Student: The target is a BON domain-containing protein from an Acidobacteriota bacterium, possibly just one domain of it.

Its sequence is: MKNFRLYPLAYLITFRCYAASPVSGEQMPSIHKRDSVKLDKLQRVVVEAAIRVTCGKFGWNLHAVNVQTVRISAVVIGACKAGTIVDALKTSAERRLRQTDCWTSQYSPWSERDSKRNLWTPAGVRGAIDQLTK

The starting minibinder is: DILIAEWHRIMDNIADALDDEDYDTLRKQKRLLEKVYRAMRRAGDPKYDEILAIIEPVLAQVRLVIAINEAAQ

Where do they meet?

Tutor: Binder helices 1 and 3 lie against a site made mostly of loops, including target Phe4, Leu6 and Lys81 and the stretch from Asn118 to Pro122. All structures here are modeled, so every effect on binding is a prediction, not a measurement. Each variant is compared with the template, the best design so far.

Student: Binder Ile54, in helix 3, rests against target Thr121. What does isoleucine 54 to tryptophan do?

Tutor: The variant ranks lower. The tryptophan contacts target Leu9 and Trp120 instead, and binder His8 loses its hydrogen bond to the target's Asn118 backbone. The bulky ring may shift how the helices sit.

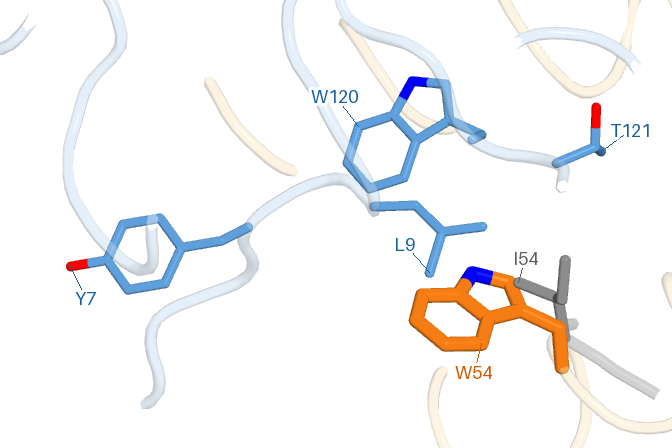
Isoleucine 54 to tryptophan, with the old side chain gray, the new one orange, and target Tyr7, Leu9, Trp120 and Thr121 blue. Throughout, dashed lines are the polar contacts of just the one model drawn; the description keeps to bonds found in a majority of the models.

Student: In helix 1, binder Asp19 touches target Lys81. How about aspartate 19 to alanine?

Tutor: Predicted binding is essentially unchanged, so the template stays. Alanine only grazes target Arg5 and Lys81, suggesting that the acid contributes little overall despite its positive neighbors.

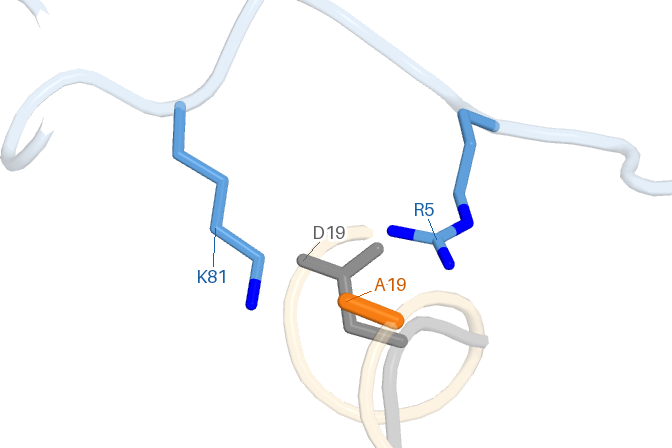
Aspartate 19 to alanine, beside target Arg5 and Lys81.

Student: And alanine 15 to valine? That helix 1 alanine sits against target Leu6 and Trp120.

Tutor: It ranks far lower, and the binder can no longer be placed reliably. A methyl group apparently fits where a larger, branched side chain is crowded.

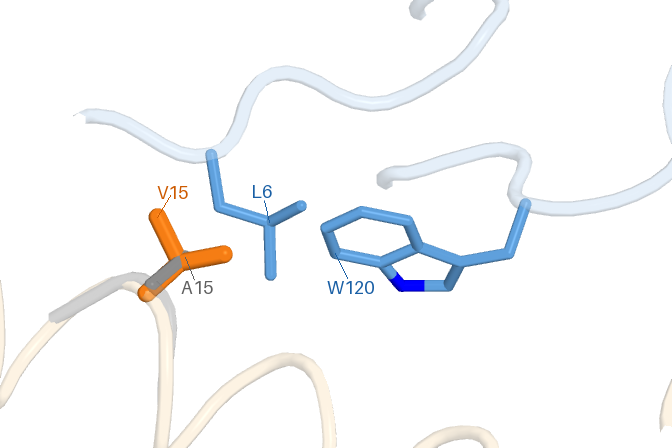
Alanine 15 to valine, overlaid on the template's pose near target Leu6 and Trp120.

Student: One turn away, binder Met11 also leans on target Trp120. What happens with methionine 11 to threonine?

Tutor: Predicted binding is sharply reduced, with no dependable arrangement of the complex. Short, polar threonine probably cannot replace a long, flexible, nonpolar chain against the indole ring.

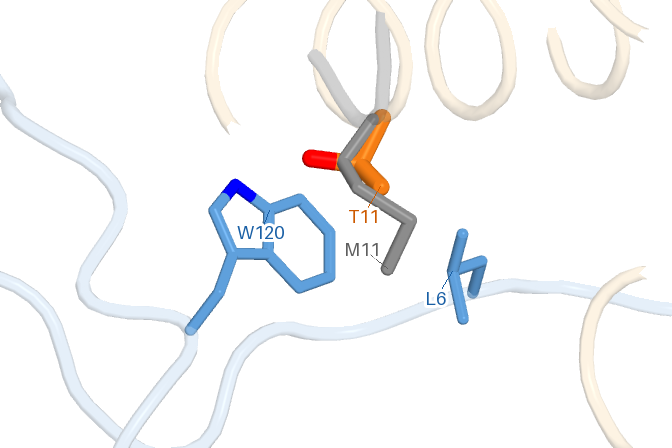
Methionine 11 to threonine, overlaid on the template's pose by target Leu6 and Trp120.

Student: Binder Leu18, in helix 1, contacts target Phe4. What about leucine 18 to tryptophan?

Tutor: That is inferior by the score. Tryptophan touches target Phe4, Arg5 and Leu6 and hydrogen-bonds to the Phe4 backbone, but binder Gln61 loses target Phe4, and binder Ile68 loses target Met1. The local gains seem to come at helix 3's expense.

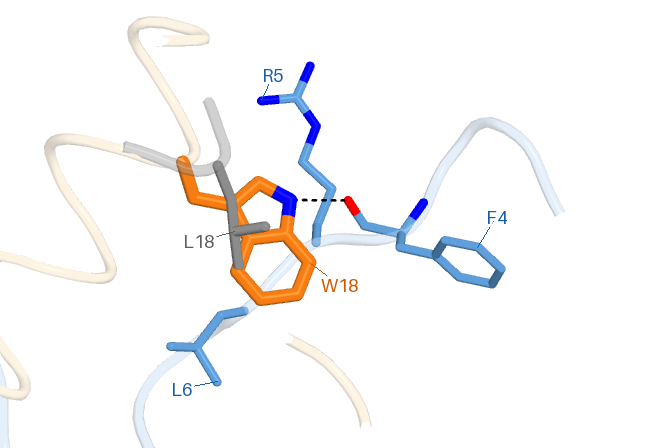
Leucine 18 to tryptophan, with target Phe4, Arg5 and Leu6.

Student: Binder Gln61 meets target Phe4 from helix 3. How does glutamine 61 to tyrosine fare?

Tutor: It ranks higher and becomes the template. Tyrosine keeps the Phe4 contact and hydrogen-bonds to the target's Arg5 backbone. Binder Ile68 now reaches Phe4 too, although binder Val58 leaves target Leu6. A ring tipped with a hydroxyl plausibly suits a loop offering both an aromatic side chain and accessible backbone.

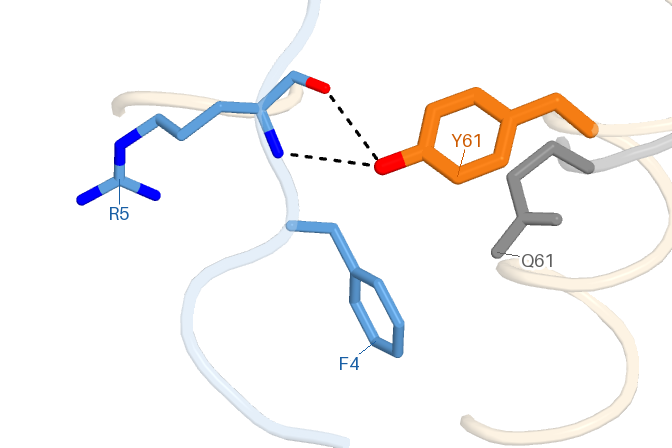
Glutamine 61 to tyrosine, next to target Phe4 and Arg5.

Student: In this template, binder Ala15 touches target Trp120. What comes of alanine 15 to glutamine?

Tutor: Predicted binding is reduced. Glutamine still touches Trp120 and forms hydrogen bonds with target Tyr11, Asn118 and the Leu6 backbone, so the contacts alone don't explain the drop. Fitting a larger side chain and stripping water from its amide may cost more than those bonds return.

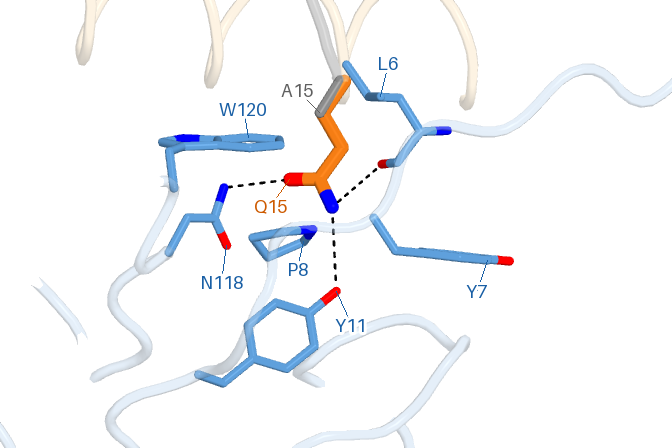
Alanine 15 to glutamine, among target residues including Leu6, Tyr11, Asn118 and Trp120.

Student: Binder Leu18 now lies against target Phe4, Arg5 and Leu6. What does leucine 18 to tyrosine give?

Tutor: A far lower rank, and no trustworthy placement of the binder. Together with the tryptophan result, this suggests that the spot suits a compact aliphatic group better than a large ring.

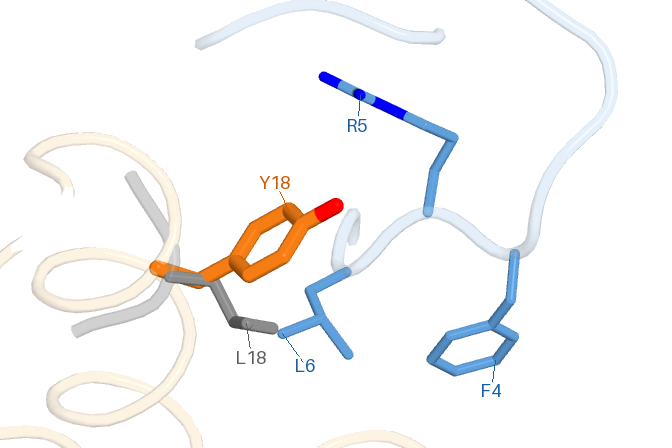
Leucine 18 to tyrosine, near target Phe4, Arg5 and Leu6.

Student: What about methionine 11 to valine, where the binder's methionine meets target Trp120?

Tutor: It is far inferior by the score, and the binding geometry becomes uncertain. Being nonpolar is apparently not enough. Like threonine, valine is short and branches near the backbone, which limits reach and is less favorable in a helix.

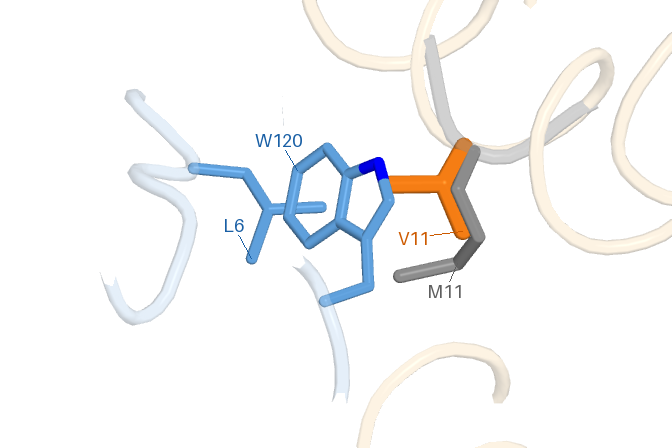
Methionine 11 to valine, superimposed on the template's pose with target Leu6 and Trp120.

Student: Late in helix 3, binder Ile68 touches target Phe4. How does isoleucine 68 to valine compare?

Tutor: It ranks about the same, and isoleucine stays. Valine still reaches Phe4, so the extra carbon seems dispensable.

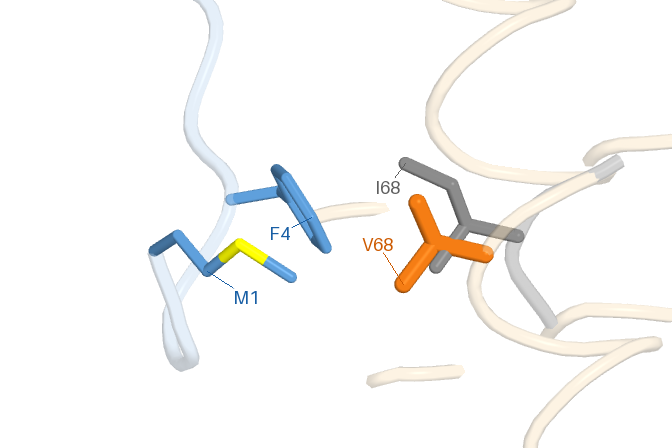
Isoleucine 68 to valine, alongside target Met1 and Phe4.

Student: Earlier in that helix, binder Glu50 contacts target Thr121 and Pro122. What follows from glutamate 50 to lysine?

Tutor: The mutation reduces predicted binding. Lysine makes no lasting contact with the target. A target helix begins around Pro122, and the exposed backbone NH groups at a helix start generally favor a negative neighbor, which may explain the preference.

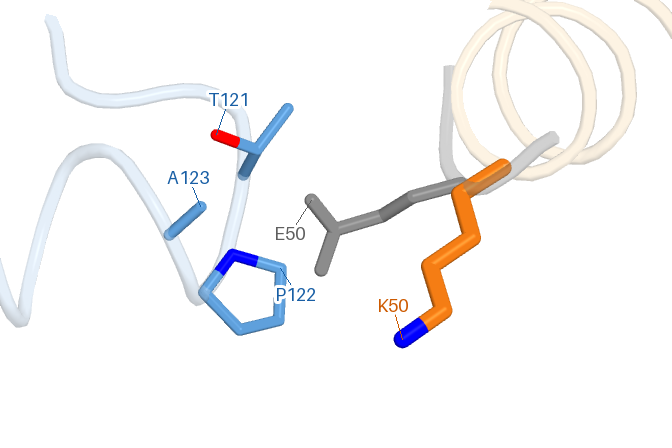
Glutamate 50 to lysine, with target Thr121, Pro122 and Ala123.

Student: Binder His8, in helix 1, touches target Trp120 and hydrogen-bonds to the Asn118 backbone. And histidine 8 to asparagine?

Tutor: Predicted binding is improved, and this variant becomes the template. Asparagine gives up that bond and only brushes Trp120. However, binder Asp12 now nestles against target Asn118, and binder Glu50 gains a hydrogen bond to the target's Ala123 backbone. The benefit may be indirect, with a smaller residue letting others settle.

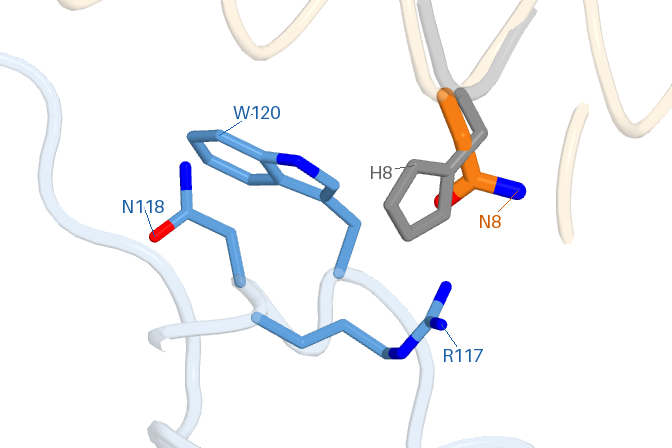
Histidine 8 to asparagine, beside target Arg117, Asn118 and Trp120.

Student: Its neighbor, binder Trp7, rests on target Trp120 and Thr121. What does tryptophan 7 to phenylalanine do?

Tutor: It is superior by the score and is carried forward in the template. Phenylalanine keeps the same partners, while binder Glu50 loses its contact with Thr121. The smaller ring may fit more easily, but the contacts offer no clear explanation.

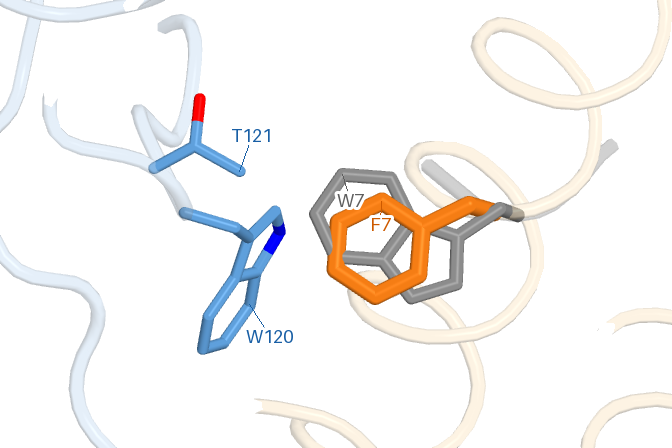
Tryptophan 7 to phenylalanine, against target Trp120 and Thr121.

Student: Binder Asn69, in helix 3, has no consistent partner on the target. How about asparagine 69 to tryptophan?

Tutor: The rank hardly moves, so the mutation is not kept. Tryptophan finds no stable partner either, probably because this position lies outside the interface.

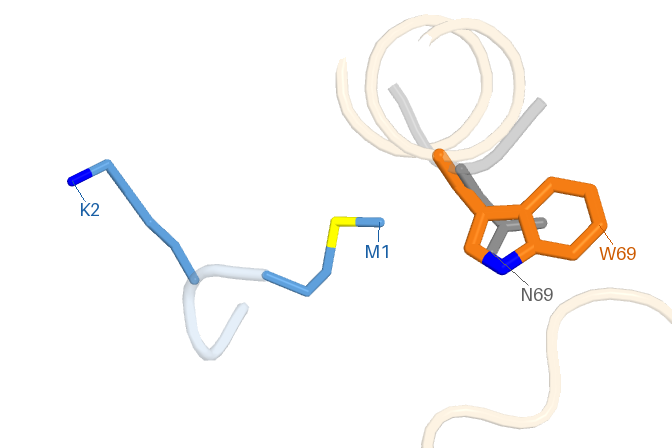
Asparagine 69 to tryptophan, shown with target Met1 and Lys2.

Student: Binder Asp12, in helix 1, hydrogen-bonds to target Asn118 and Trp120 and lies against the former. What happens with aspartate 12 to proline?

Tutor: Predicted binding is greatly reduced, and no convincing bound arrangement emerges. Proline removes the carboxylate that makes those bonds and also tends to disrupt helices. Either effect could be responsible.

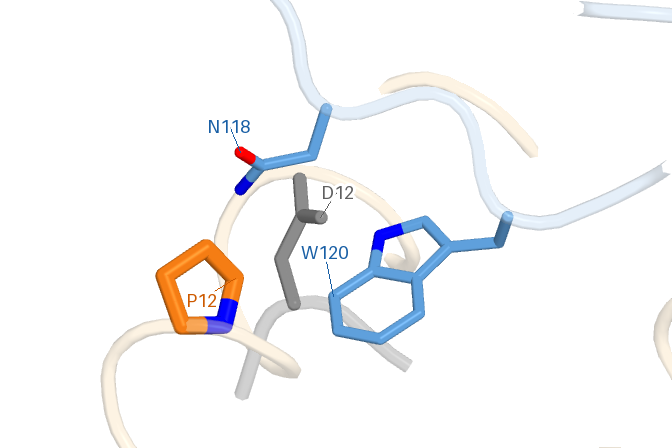
Aspartate 12 to proline, near target Asn118 and Trp120.

Student: And methionine 11 to tyrosine, at the binder's contact with target Trp120?

Tutor: This variant ranks far lower, leaving the binder's position unresolved. Tyrosine has reach but is broad and rigid. With threonine and valine also disfavored, methionine's slim, adaptable shape is probably what matters.

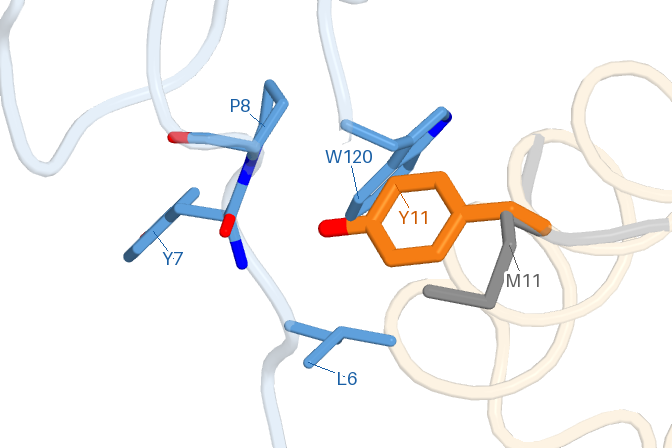
Methionine 11 to tyrosine, overlaid on the template's pose among target Leu6, Tyr7, Pro8 and Trp120.

Student: Binder Ile14, in helix 1, just skims target Leu6. What is the effect of isoleucine 14 to leucine?

Tutor: Predicted binding is about the same, and the template stands. Leucine's contact with Leu6 is equally faint, so rearranging the branch likely matters little here.

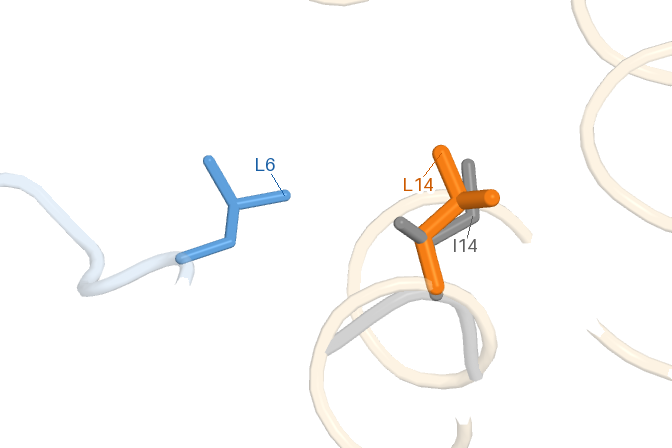
Isoleucine 14 to leucine, next to target Leu6.

Student: Binder Phe7 contacts target Trp120 and Thr121. How does phenylalanine 7 to tyrosine turn out?

Tutor: It ranks roughly level, so phenylalanine stays. Tyrosine keeps those contacts and hydrogen-bonds to the Trp120 backbone. Binder Val58 regains target Leu6, while binder Ile54 loses target Thr121, so gains and losses may cancel.

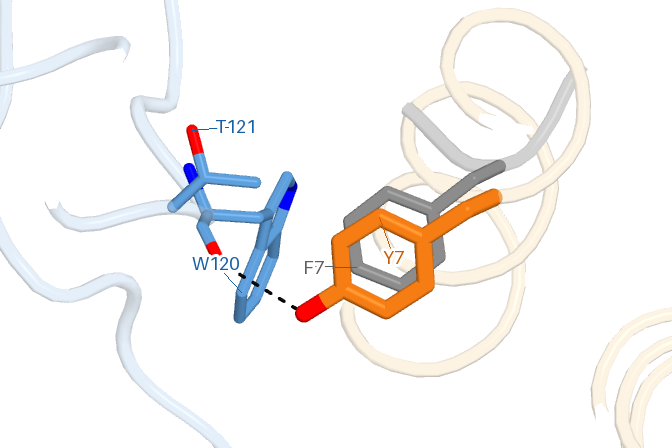
Phenylalanine 7 to tyrosine, with target Trp120 and Thr121.

Student: Which design is best overall?

Tutor: The one combining glutamine 61 to tyrosine, histidine 8 to asparagine and tryptophan 7 to phenylalanine. It ranks far higher than the starting design, and its interface is predicted with confidence.

Its sequence is: DILIAEFNRIMDNIADALDDEDYDTLRKQKRLLEKVYRAMRRAGDPKYDEILAIIEPVLAYVRLVIAINEAAQ

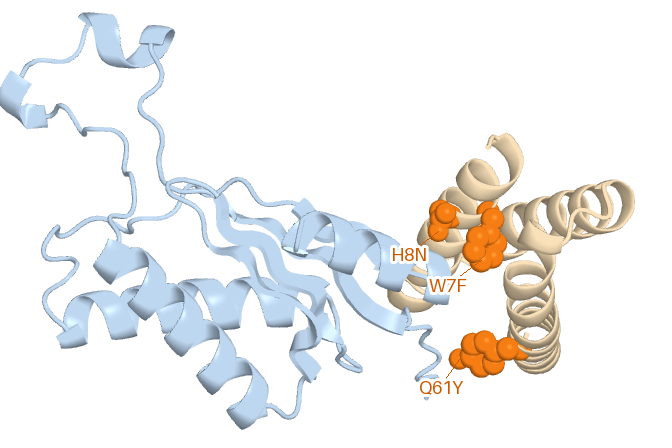
The whole final complex, with the target pale blue, the binder pale orange and the side chains that differ from the start as orange spheres.

Student: So what does this target want from a binder?

Tutor: The predictions favor close fits around target Trp120 and Phe4. Around Trp120, they favor a binder with phenylalanine or tyrosine at 7, flexible methionine at 11, tiny alanine at 15, and an aspartate at 12 that hydrogen-bonds to target Asn118 and Trp120. Asparagine is preferred to histidine at 8. Nearby, binder Ile54 covers target Thr121, and binder Glu50 meets target Pro122 and the Ala123 backbone.

Around target Phe4, the favored design places aliphatic Leu18, Val65 and Ile68, along with Tyr61, which also bonds to the target's Arg5 backbone. Valine serves about as well at 68. Binder positions 14, 19 and 69 tolerate the mutations tried, although Asp19 forms a salt bridge with target Arg5 in the final model.

The predictions disfavor larger side chains at binder position 15, large rings at 18 and 54, short branched or aromatic replacements at 11, proline at 12 and lysine at 50. They also don't reward every added hydrogen bond, so judge a mutation by what happens across the whole interface.